# Side-chain requirements of a minibinder against a *Streptomyces* monooxygenase

The target is an antibiotic biosynthesis monooxygenase from an unclassified *Streptomyces*: MSDDGTYWSSASWQVTEGKADEFIARWTDFLNWTNETTDGVLSGRLVRDAGDPHHFLSFGSWRDADAIDAWRADPQFAVHFGACRAVCEDVRAASYEVVVSG

The starting design is a 93-residue minibinder: SNEFEDFVKELSEEEKEKVIELLEEAIELFDEKGISLEELEEILKEEGLKALGSERGEFLNYVIEGMLYMNPSDKSKEQIIRTLEEVIEMLKQ

Structure prediction before any mutation:
Amino acid sequence: MSDDGTYWSSASWQVTEGKADEFIARWTDFLNWTNETTDGVLSGRLVRDAGDPHHFLSFGSWRDADAIDAWRADPQFAVHFGACRAVCEDVRAASYEVVVSG
Amino acid sequence: SNEFEDFVKELSEEEKEKVIELLEEAIELFDEKGISLEELEEILKEEGLKALGSERGEFLNYVIEGMLYMNPSDKSKEQIIRTLEEVIEMLKQ
């Protein structure tokens, strides 16, 4: 499905009721910026929880962990992430390393 | 290069002073008076809108909120304060 990098970014987004379409648009802008300007990103996905239409998970696949760190250190990251966060009740984010692939 | 740099260039010196003051007051409440992170975020949002109006206050809030997630594994009081201090330093340029 996605390009299988060893390192992943992920966030859980609990979107404010009624703002799911706006959130998707803002996350799309975030992905477009990431793809256009960030070294080391391999793919991105935003998925919607089948049981809660206002809950989403996002995933980025990355060449290495330093690429994730550089992405988060860019001031423009803060602009995009903050815009997504602004239409959410809660956001949790982390970096991951793949330990099982199939 | 980045939208925040352009944003800062368009603020008047009076507006920069207002934002620096609200950030310094918010840091004091968070560090010394022990308000929660959620209370800190509410104060920053409200005071930013008062200082800059809805459009520019909203943009400032986006930047602050996003900067809190530059280090998503470190939500210590010290890292949060350092993040707000970084915003202050960017405003002084």

The site centres on a largely helical stretch of the target from Arg72 to Ala86, where nonpolar residues such as Pro75, Phe77, Ala78, Val79 and Phe81 lie between arginines. Target Arg26 and a strand bearing Val91 and Ala93 extend this surface. The binder meets it mainly through helix 4 and the following loop, supported by its N-terminus and helices 3 and 5. All structures and binding changes are computed by a model that evaluates predicted interfaces; none is measured. Each trial alters the current lead, initially the starting design.

## 1. Binder position 63

The mutation p.Val63Ala, in helix 4, is predicted to impair binding. Valine grazes target Ala78 and Val79, whereas alanine only just reaches Ala78. Even marginal nonpolar contact may therefore be useful here.

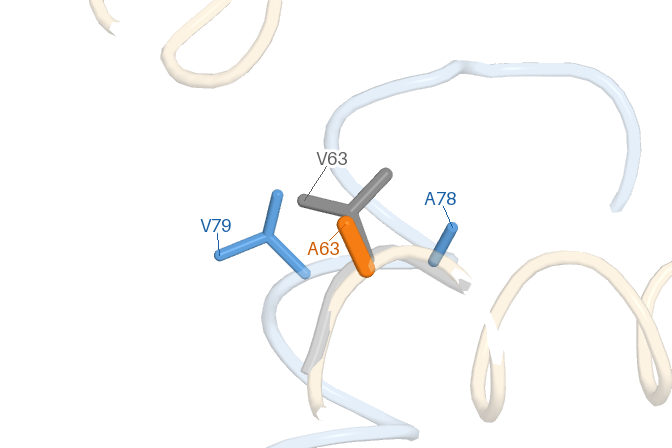
The p.Val63Ala site, with the old side chain in gray, the new one in orange, and target Ala78 and Val79 in blue. Only one of the repeated predictions is pictured each time, with dashes for its possible hydrogen bonds; some don't hold up in repeat predictions, and the text doesn't count them.

## 2. Binder position 72

The predicted effect of p.Pro72Ile is strongly negative. Proline, in the loop after helix 4, rests against target Arg72 and Ala93, while the variant cannot be placed reliably. Proline's ring restricts the backbone and may hold the loop in shape.

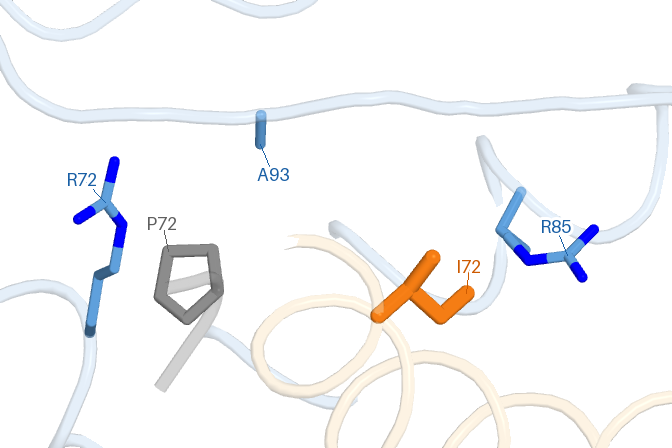
The p.Pro72Ile variant laid onto the earlier pose, with target Arg72, Arg85 and Ala93.

## 3. Binder position 65

With p.Glu65Lys, the design is far less likely to bind, by the model. The helix 4 glutamate forms a salt bridge with target Arg85; with lysine, no dependable complex emerges. Repulsion between the positive side chains is a plausible cause.

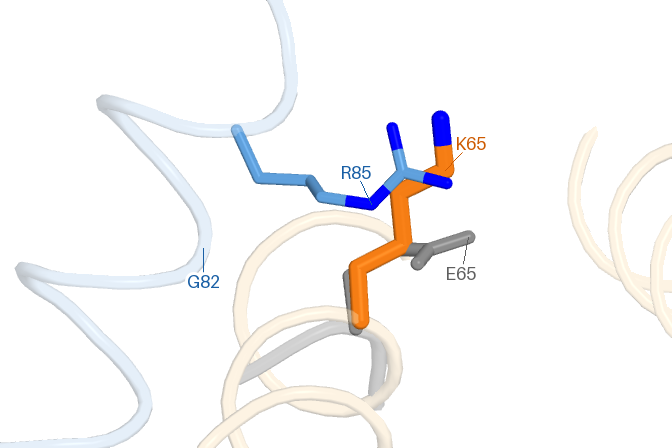
The p.Glu65Lys variant superimposed on the earlier pose, with target Gly82 and Arg85.

## 4. Binder position 62

The p.Tyr62Phe variant is far inferior by the score. From helix 4, tyrosine covers target Gly82, Ala83 and Ala86 and hydrogen bonds to Arg26. Phenylalanine lacks only the hydroxyl, yet the binder's placement becomes uncertain, suggesting that the starting design relies on that bond.

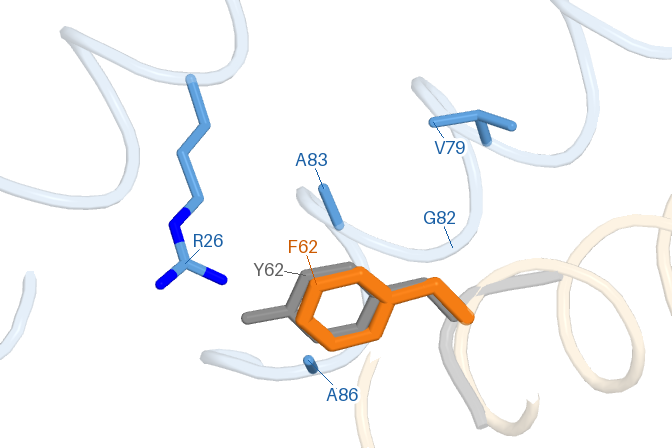
The p.Tyr62Phe site with target Arg26, Gly82, Ala83 and Ala86.

## 5. Binder position 67

Introducing p.Met67Glu into helix 4 is predicted to impair binding severely. Methionine lies against target Ala78, and the variant has no well-defined binding mode. An alanine methyl group probably offers a carboxylate no compensation for lost water.

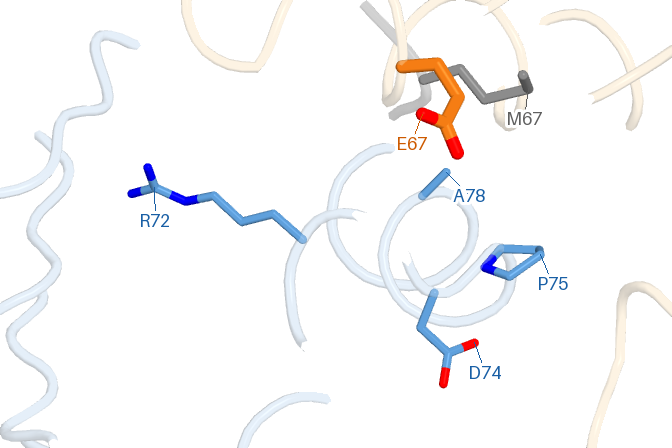
The p.Met67Glu site with target Arg72, Asp74, Pro75 and Ala78.

## 6. Binder position 70

The loop variant p.Met70Glu is predicted to bind much more weakly. Methionine contacts target Arg72 and Phe77, whereas glutamate leaves the complex poorly determined. Despite the nearby arginine, a negative charge seems unsuited to this partly aromatic spot.

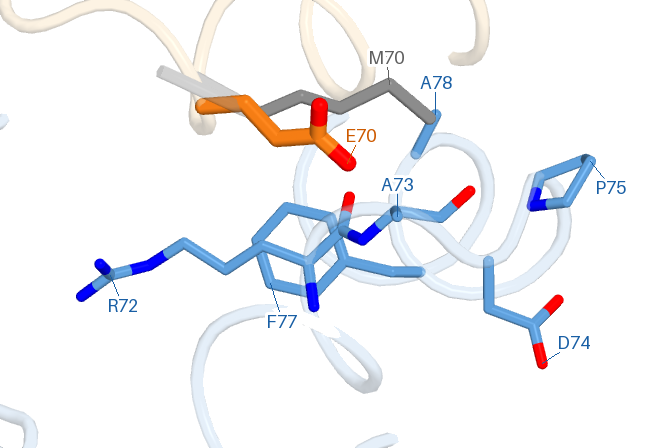
The p.Met70Glu variant laid onto the earlier pose, with target Arg72, Asp74 and Phe77.

## 7. Binder position 70

For p.Met70His, the predicted effect is strongly negative. Methionine's packing against target Arg72 and Phe77 gives way to an unreliable placement. A rigid imidazole ring may be unable to follow the path of the flexible chain.

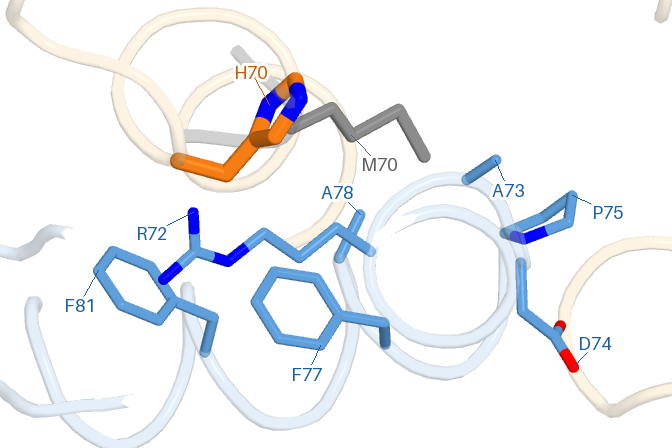
The p.Met70His site with target Arg72, Phe77, Ala78 and Phe81.

## 8. Binder position 69

By the model, p.Tyr69Met makes binding much less likely. This helix 4 tyrosine packs against target Phe81, Arg85 and Val91, and hydrogen bonds to Arg85 and the Val91 backbone. Methionine has neither the ring nor the hydroxyl, which may explain why the variant docks unconvincingly.

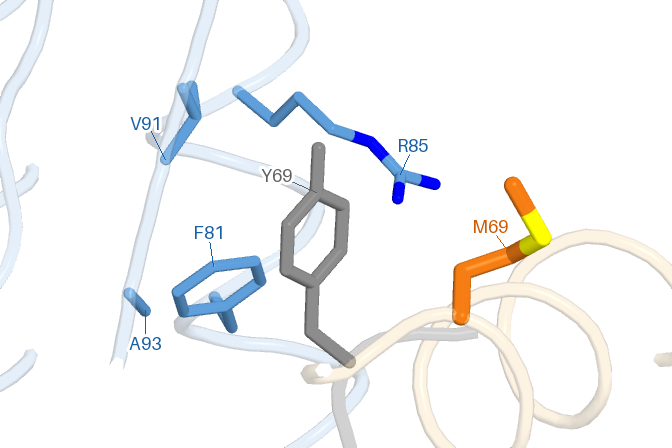
The p.Tyr69Met site with target Phe81, Arg85, Val91 and Ala93.

## 9. Binder position 72

The design carrying p.Pro72Tyr is far inferior by the score. No trustworthy arrangement replaces proline's fit against target Arg72 and Ala93. A larger aromatic surface apparently cannot stand in for the compact ring.

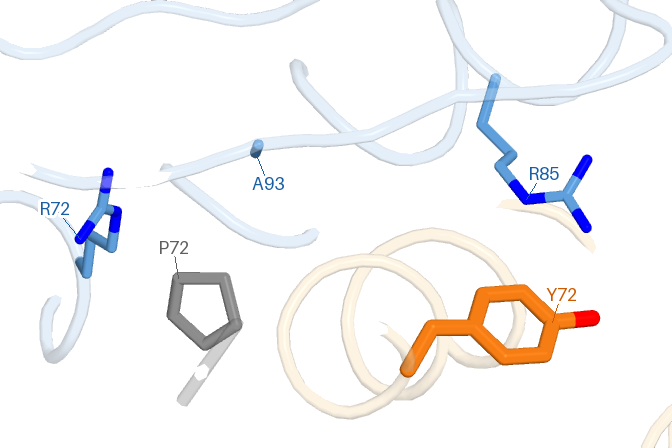
The p.Pro72Tyr variant superimposed on the earlier pose, with target Arg72, Arg85 and Ala93.

## 10. Binder position 41

In helix 3, p.Glu41Ala is predicted to impair binding greatly. The salt bridge to target Arg85 disappears, and alanine makes no lasting contact. Binder Tyr69 also loses its hold on target Phe81 and Val91, although binder Phe4 gains contact with target Pro75. The bridge may position the arginine so that the tyrosine can settle beside it.

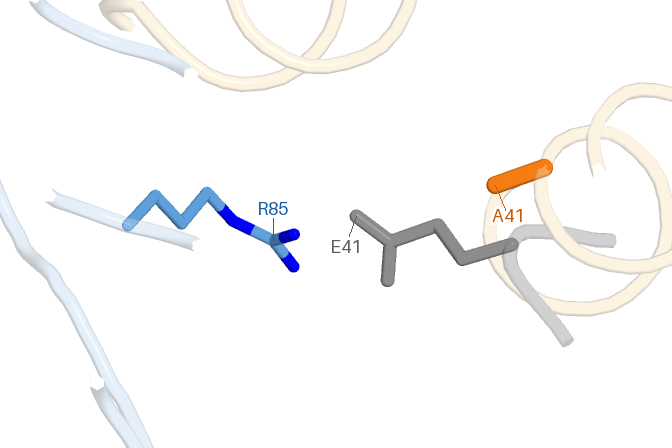
The p.Glu41Ala site with target Arg85.

## 11. Binder position 72

With p.Pro72Asn, the design is predicted to bind far more weakly. Proline's contacts with target Arg72 and Ala93 again give way to an uncertain complex. Asparagine is common in turns, but probably lacks the restraint or nonpolar surface needed here.

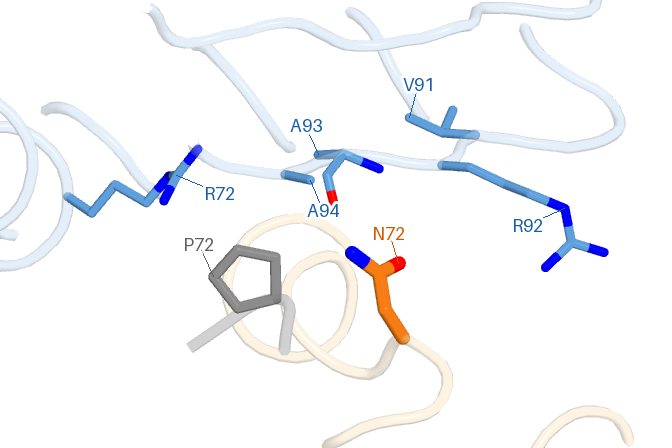
The p.Pro72Asn variant laid onto the earlier pose, with target Arg72 and Val91 to Ala94.

## 12. Binder position 70

The mutation p.Met70Tyr has a large negative predicted effect. Whereas methionine meets target Arg72 and Phe77, tyrosine lies on Phe81, Gly82 and Arg85, and the binder shifts. Its N-terminus gains contacts with target Pro75 and Gln76, but binder Glu41 loses target Arg85, and binder Tyr62 loses target Arg26 and Ala83. Accommodating the ring seems to cost more than it returns.

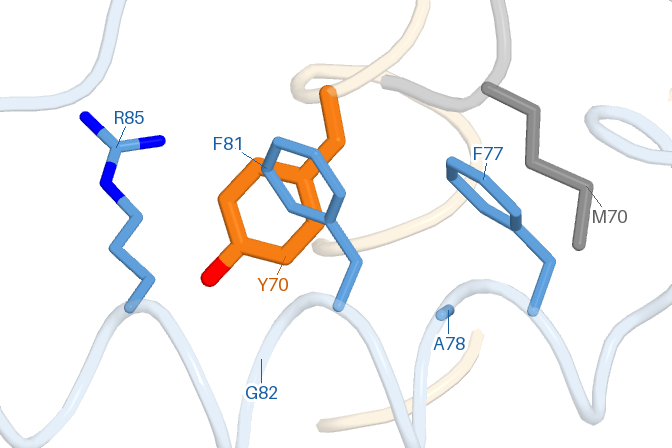
The p.Met70Tyr site, with the old binder laid onto the new pose, and target Phe77, Phe81, Gly82 and Arg85.

## 13. Binder position 90

The helix 5 variant p.Met90Leu is far inferior by the score, so the starting design remains the current lead. Both side chains touch target Pro75, which binder Phe4 now also reaches. However, binder Tyr62 loses its hydrogen bond to target Arg26, and binder Tyr69 parts from target Val91. Branched leucine may subtly alter how helix 4 is presented.

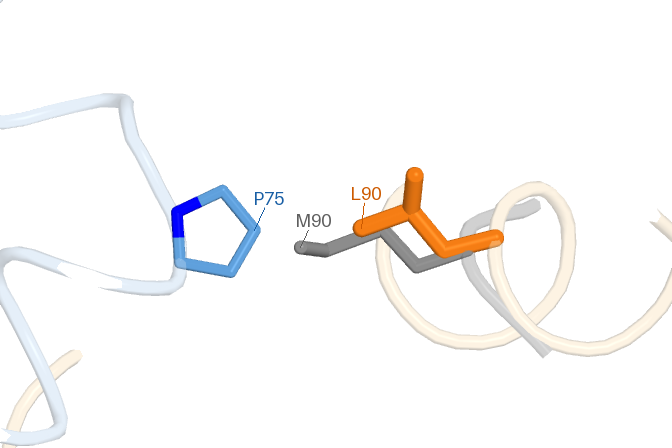
The p.Met90Leu site, with the old binder laid onto the new pose, and target Pro75.

## 14. Binder position 65

The mutation p.Glu65Leu is predicted to improve binding, and the variant becomes the current lead. Leucine exchanges the salt bridge to target Arg85 for packing against Arg85 and Ala86. Arginine has a nonpolar stem as well as a charged tip. With binder Glu41 already pairing with the charge, added nonpolar contact may be worth more than another acid.

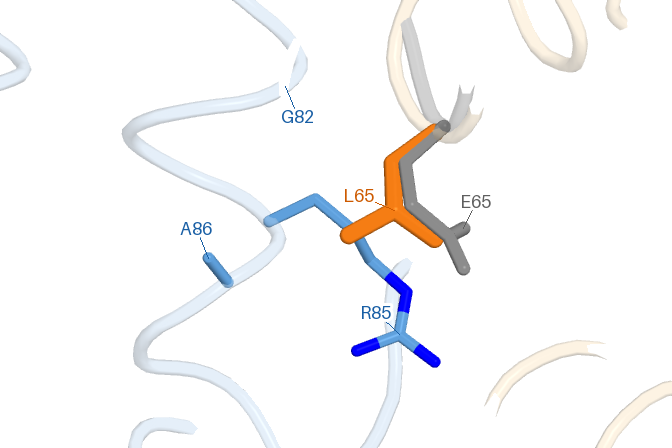
The p.Glu65Leu site with target Gly82, Arg85 and Ala86.

## 15. Binder position 70

Adding p.Met70Lys has a positive predicted effect, and the mutation is carried forward. Lysine keeps the contact with target Phe77 and hydrogen bonds to the backbone of target Arg72, against which methionine only packs. Unlike glutamate, histidine or tyrosine, it combines a slender, flexible chain with a donor at its tip, which probably explains the fit.

Relative to the previous lead, binder Phe4 replaces Asn2 against target Pro75, and binder Met67 gains packing on target Ala78. Binder Tyr69 gains a hydrogen bond to target Arg85 but loses that to Val91, while binder Pro72 leaves target Arg72.

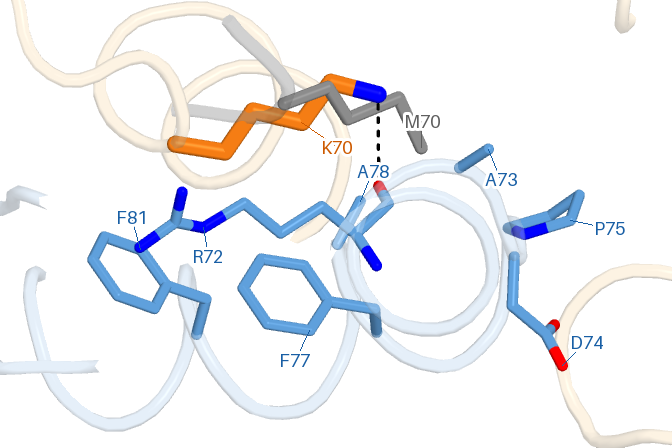
The p.Met70Lys site with target Arg72, Ala73, Phe77 and Ala78.

## 16. Binder position 73

With p.Ser73Gly, the design is predicted to bind more tightly and becomes the current lead. Serine has no consistent target contact, and glycine merely brushes target Ala93, so direct contact explains little. Glycine's backbone freedom may let the loop settle, consistent with binder Pro72 regaining target Arg72.

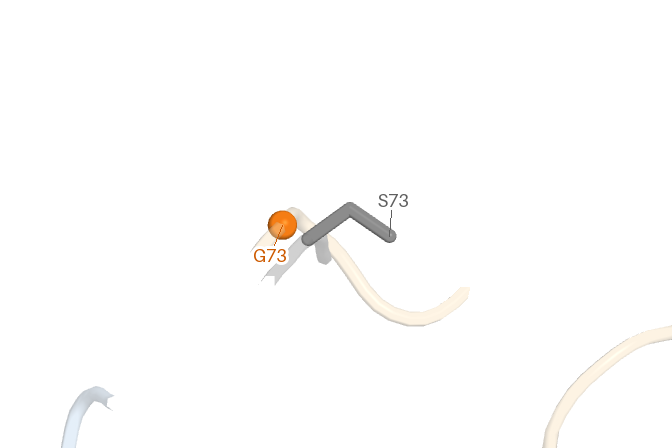
The p.Ser73Gly site, with no target residue close enough to be drawn.

## 17. Binder position 70

The p.Lys70Glu variant is much less likely to bind, by the model. Glutamate still touches target Phe77, but hydrogen bonding to target Arg72 vanishes. Binder Phe4 and Met67 also lose target Pro75 and Ala78, respectively. A carboxylate cannot donate to a backbone carbonyl, a likely reason for the decline.

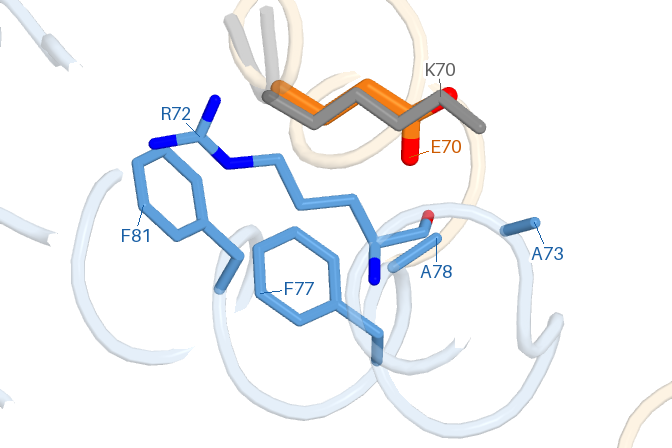
The p.Lys70Glu site with target Arg72, Phe77, Ala78 and Phe81.

## 18. Binder position 62

On the current lead, the predicted effect of p.Tyr62Phe is roughly neutral, and tyrosine is retained. Phenylalanine preserves the packing on target Gly82, Ala83 and Ala86 without the hydrogen bond to Arg26. The contrast with trial 4 suggests that the intervening mutations make the interface less dependent on that bond.

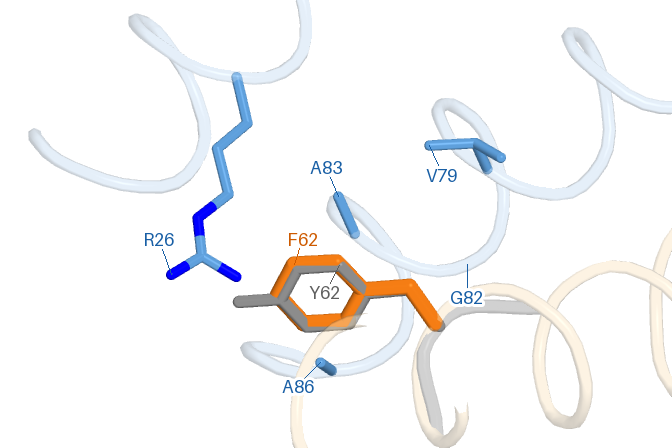
The p.Tyr62Phe site with target Arg26, Val79, Gly82, Ala83 and Ala86.

## 19. Binder position 72

The mutation p.Pro72Lys is predicted to impair binding severely and is not kept. Proline now lies against target Arg72, Ala93 and Ala94, whereas the variant has no credible docked position. Repulsion from nearby target arginines may contribute, but losing proline's shape better accounts for all the substitutions tried here.

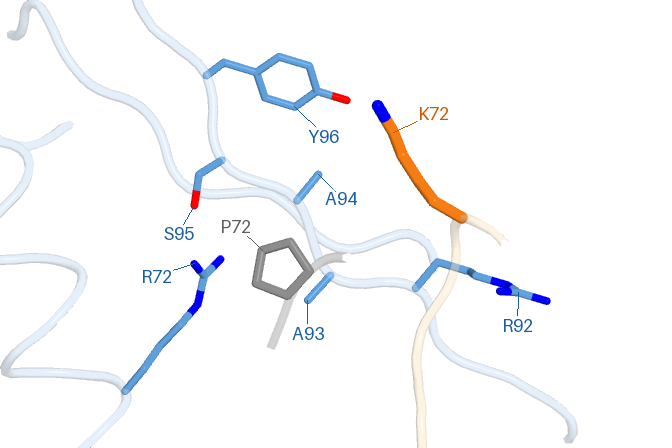
The p.Pro72Lys variant laid onto the earlier pose, with target Arg72, Arg92, Ala93 and Ala94.

## The final design and the target's preferences

The best design carries p.Glu65Leu + p.Met70Lys + p.Ser73Gly, has a confidently predicted interface, and is far superior to the start by the score. Its sequence is: SNEFEDFVKELSEEEKEKVIELLEEAIELFDEKGISLEELEEILKEEGLKALGSERGEFLNYVILGMLYKNPGDKSKEQIIRTLEEVIEMLKQ

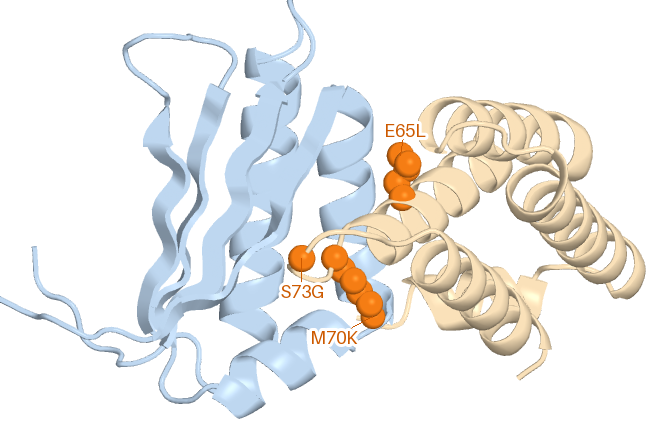
The final complex, with the target in pale blue, the binder in pale orange, and side chains that differ from the start as orange spheres.

The predictions favor a binder helix that presents aromatic and nonpolar side chains to the target's helical surface. Binder Tyr69 spans target Phe81, Arg85 and Val91, while an aromatic ring at binder position 62 covers target Gly82, Ala83 and Ala86, its hydroxyl mattering in the starting design but little in the final one. Binder Met67 and Val63 suit the surface around target Ala78, and methionine is preferred to leucine at binder position 90. Target Arg85 is best served by an acid at binder position 41 together with leucine at 65.

In the binder's loop, the predictions favor a long, flexible hydrogen-bond donor at position 70, proline at 72 and glycine at 73. Binder Glu3, Phe4, Phe59 and Asp74 also engage target Gln76, Pro75, Val79 and Arg92, respectively, although no trial tests them. The changes to avoid in the binder, by the model, are lysine at 65, glutamate at 67 or 70, aromatic rings at 70, and replacement of Glu41, Tyr69 or Pro72.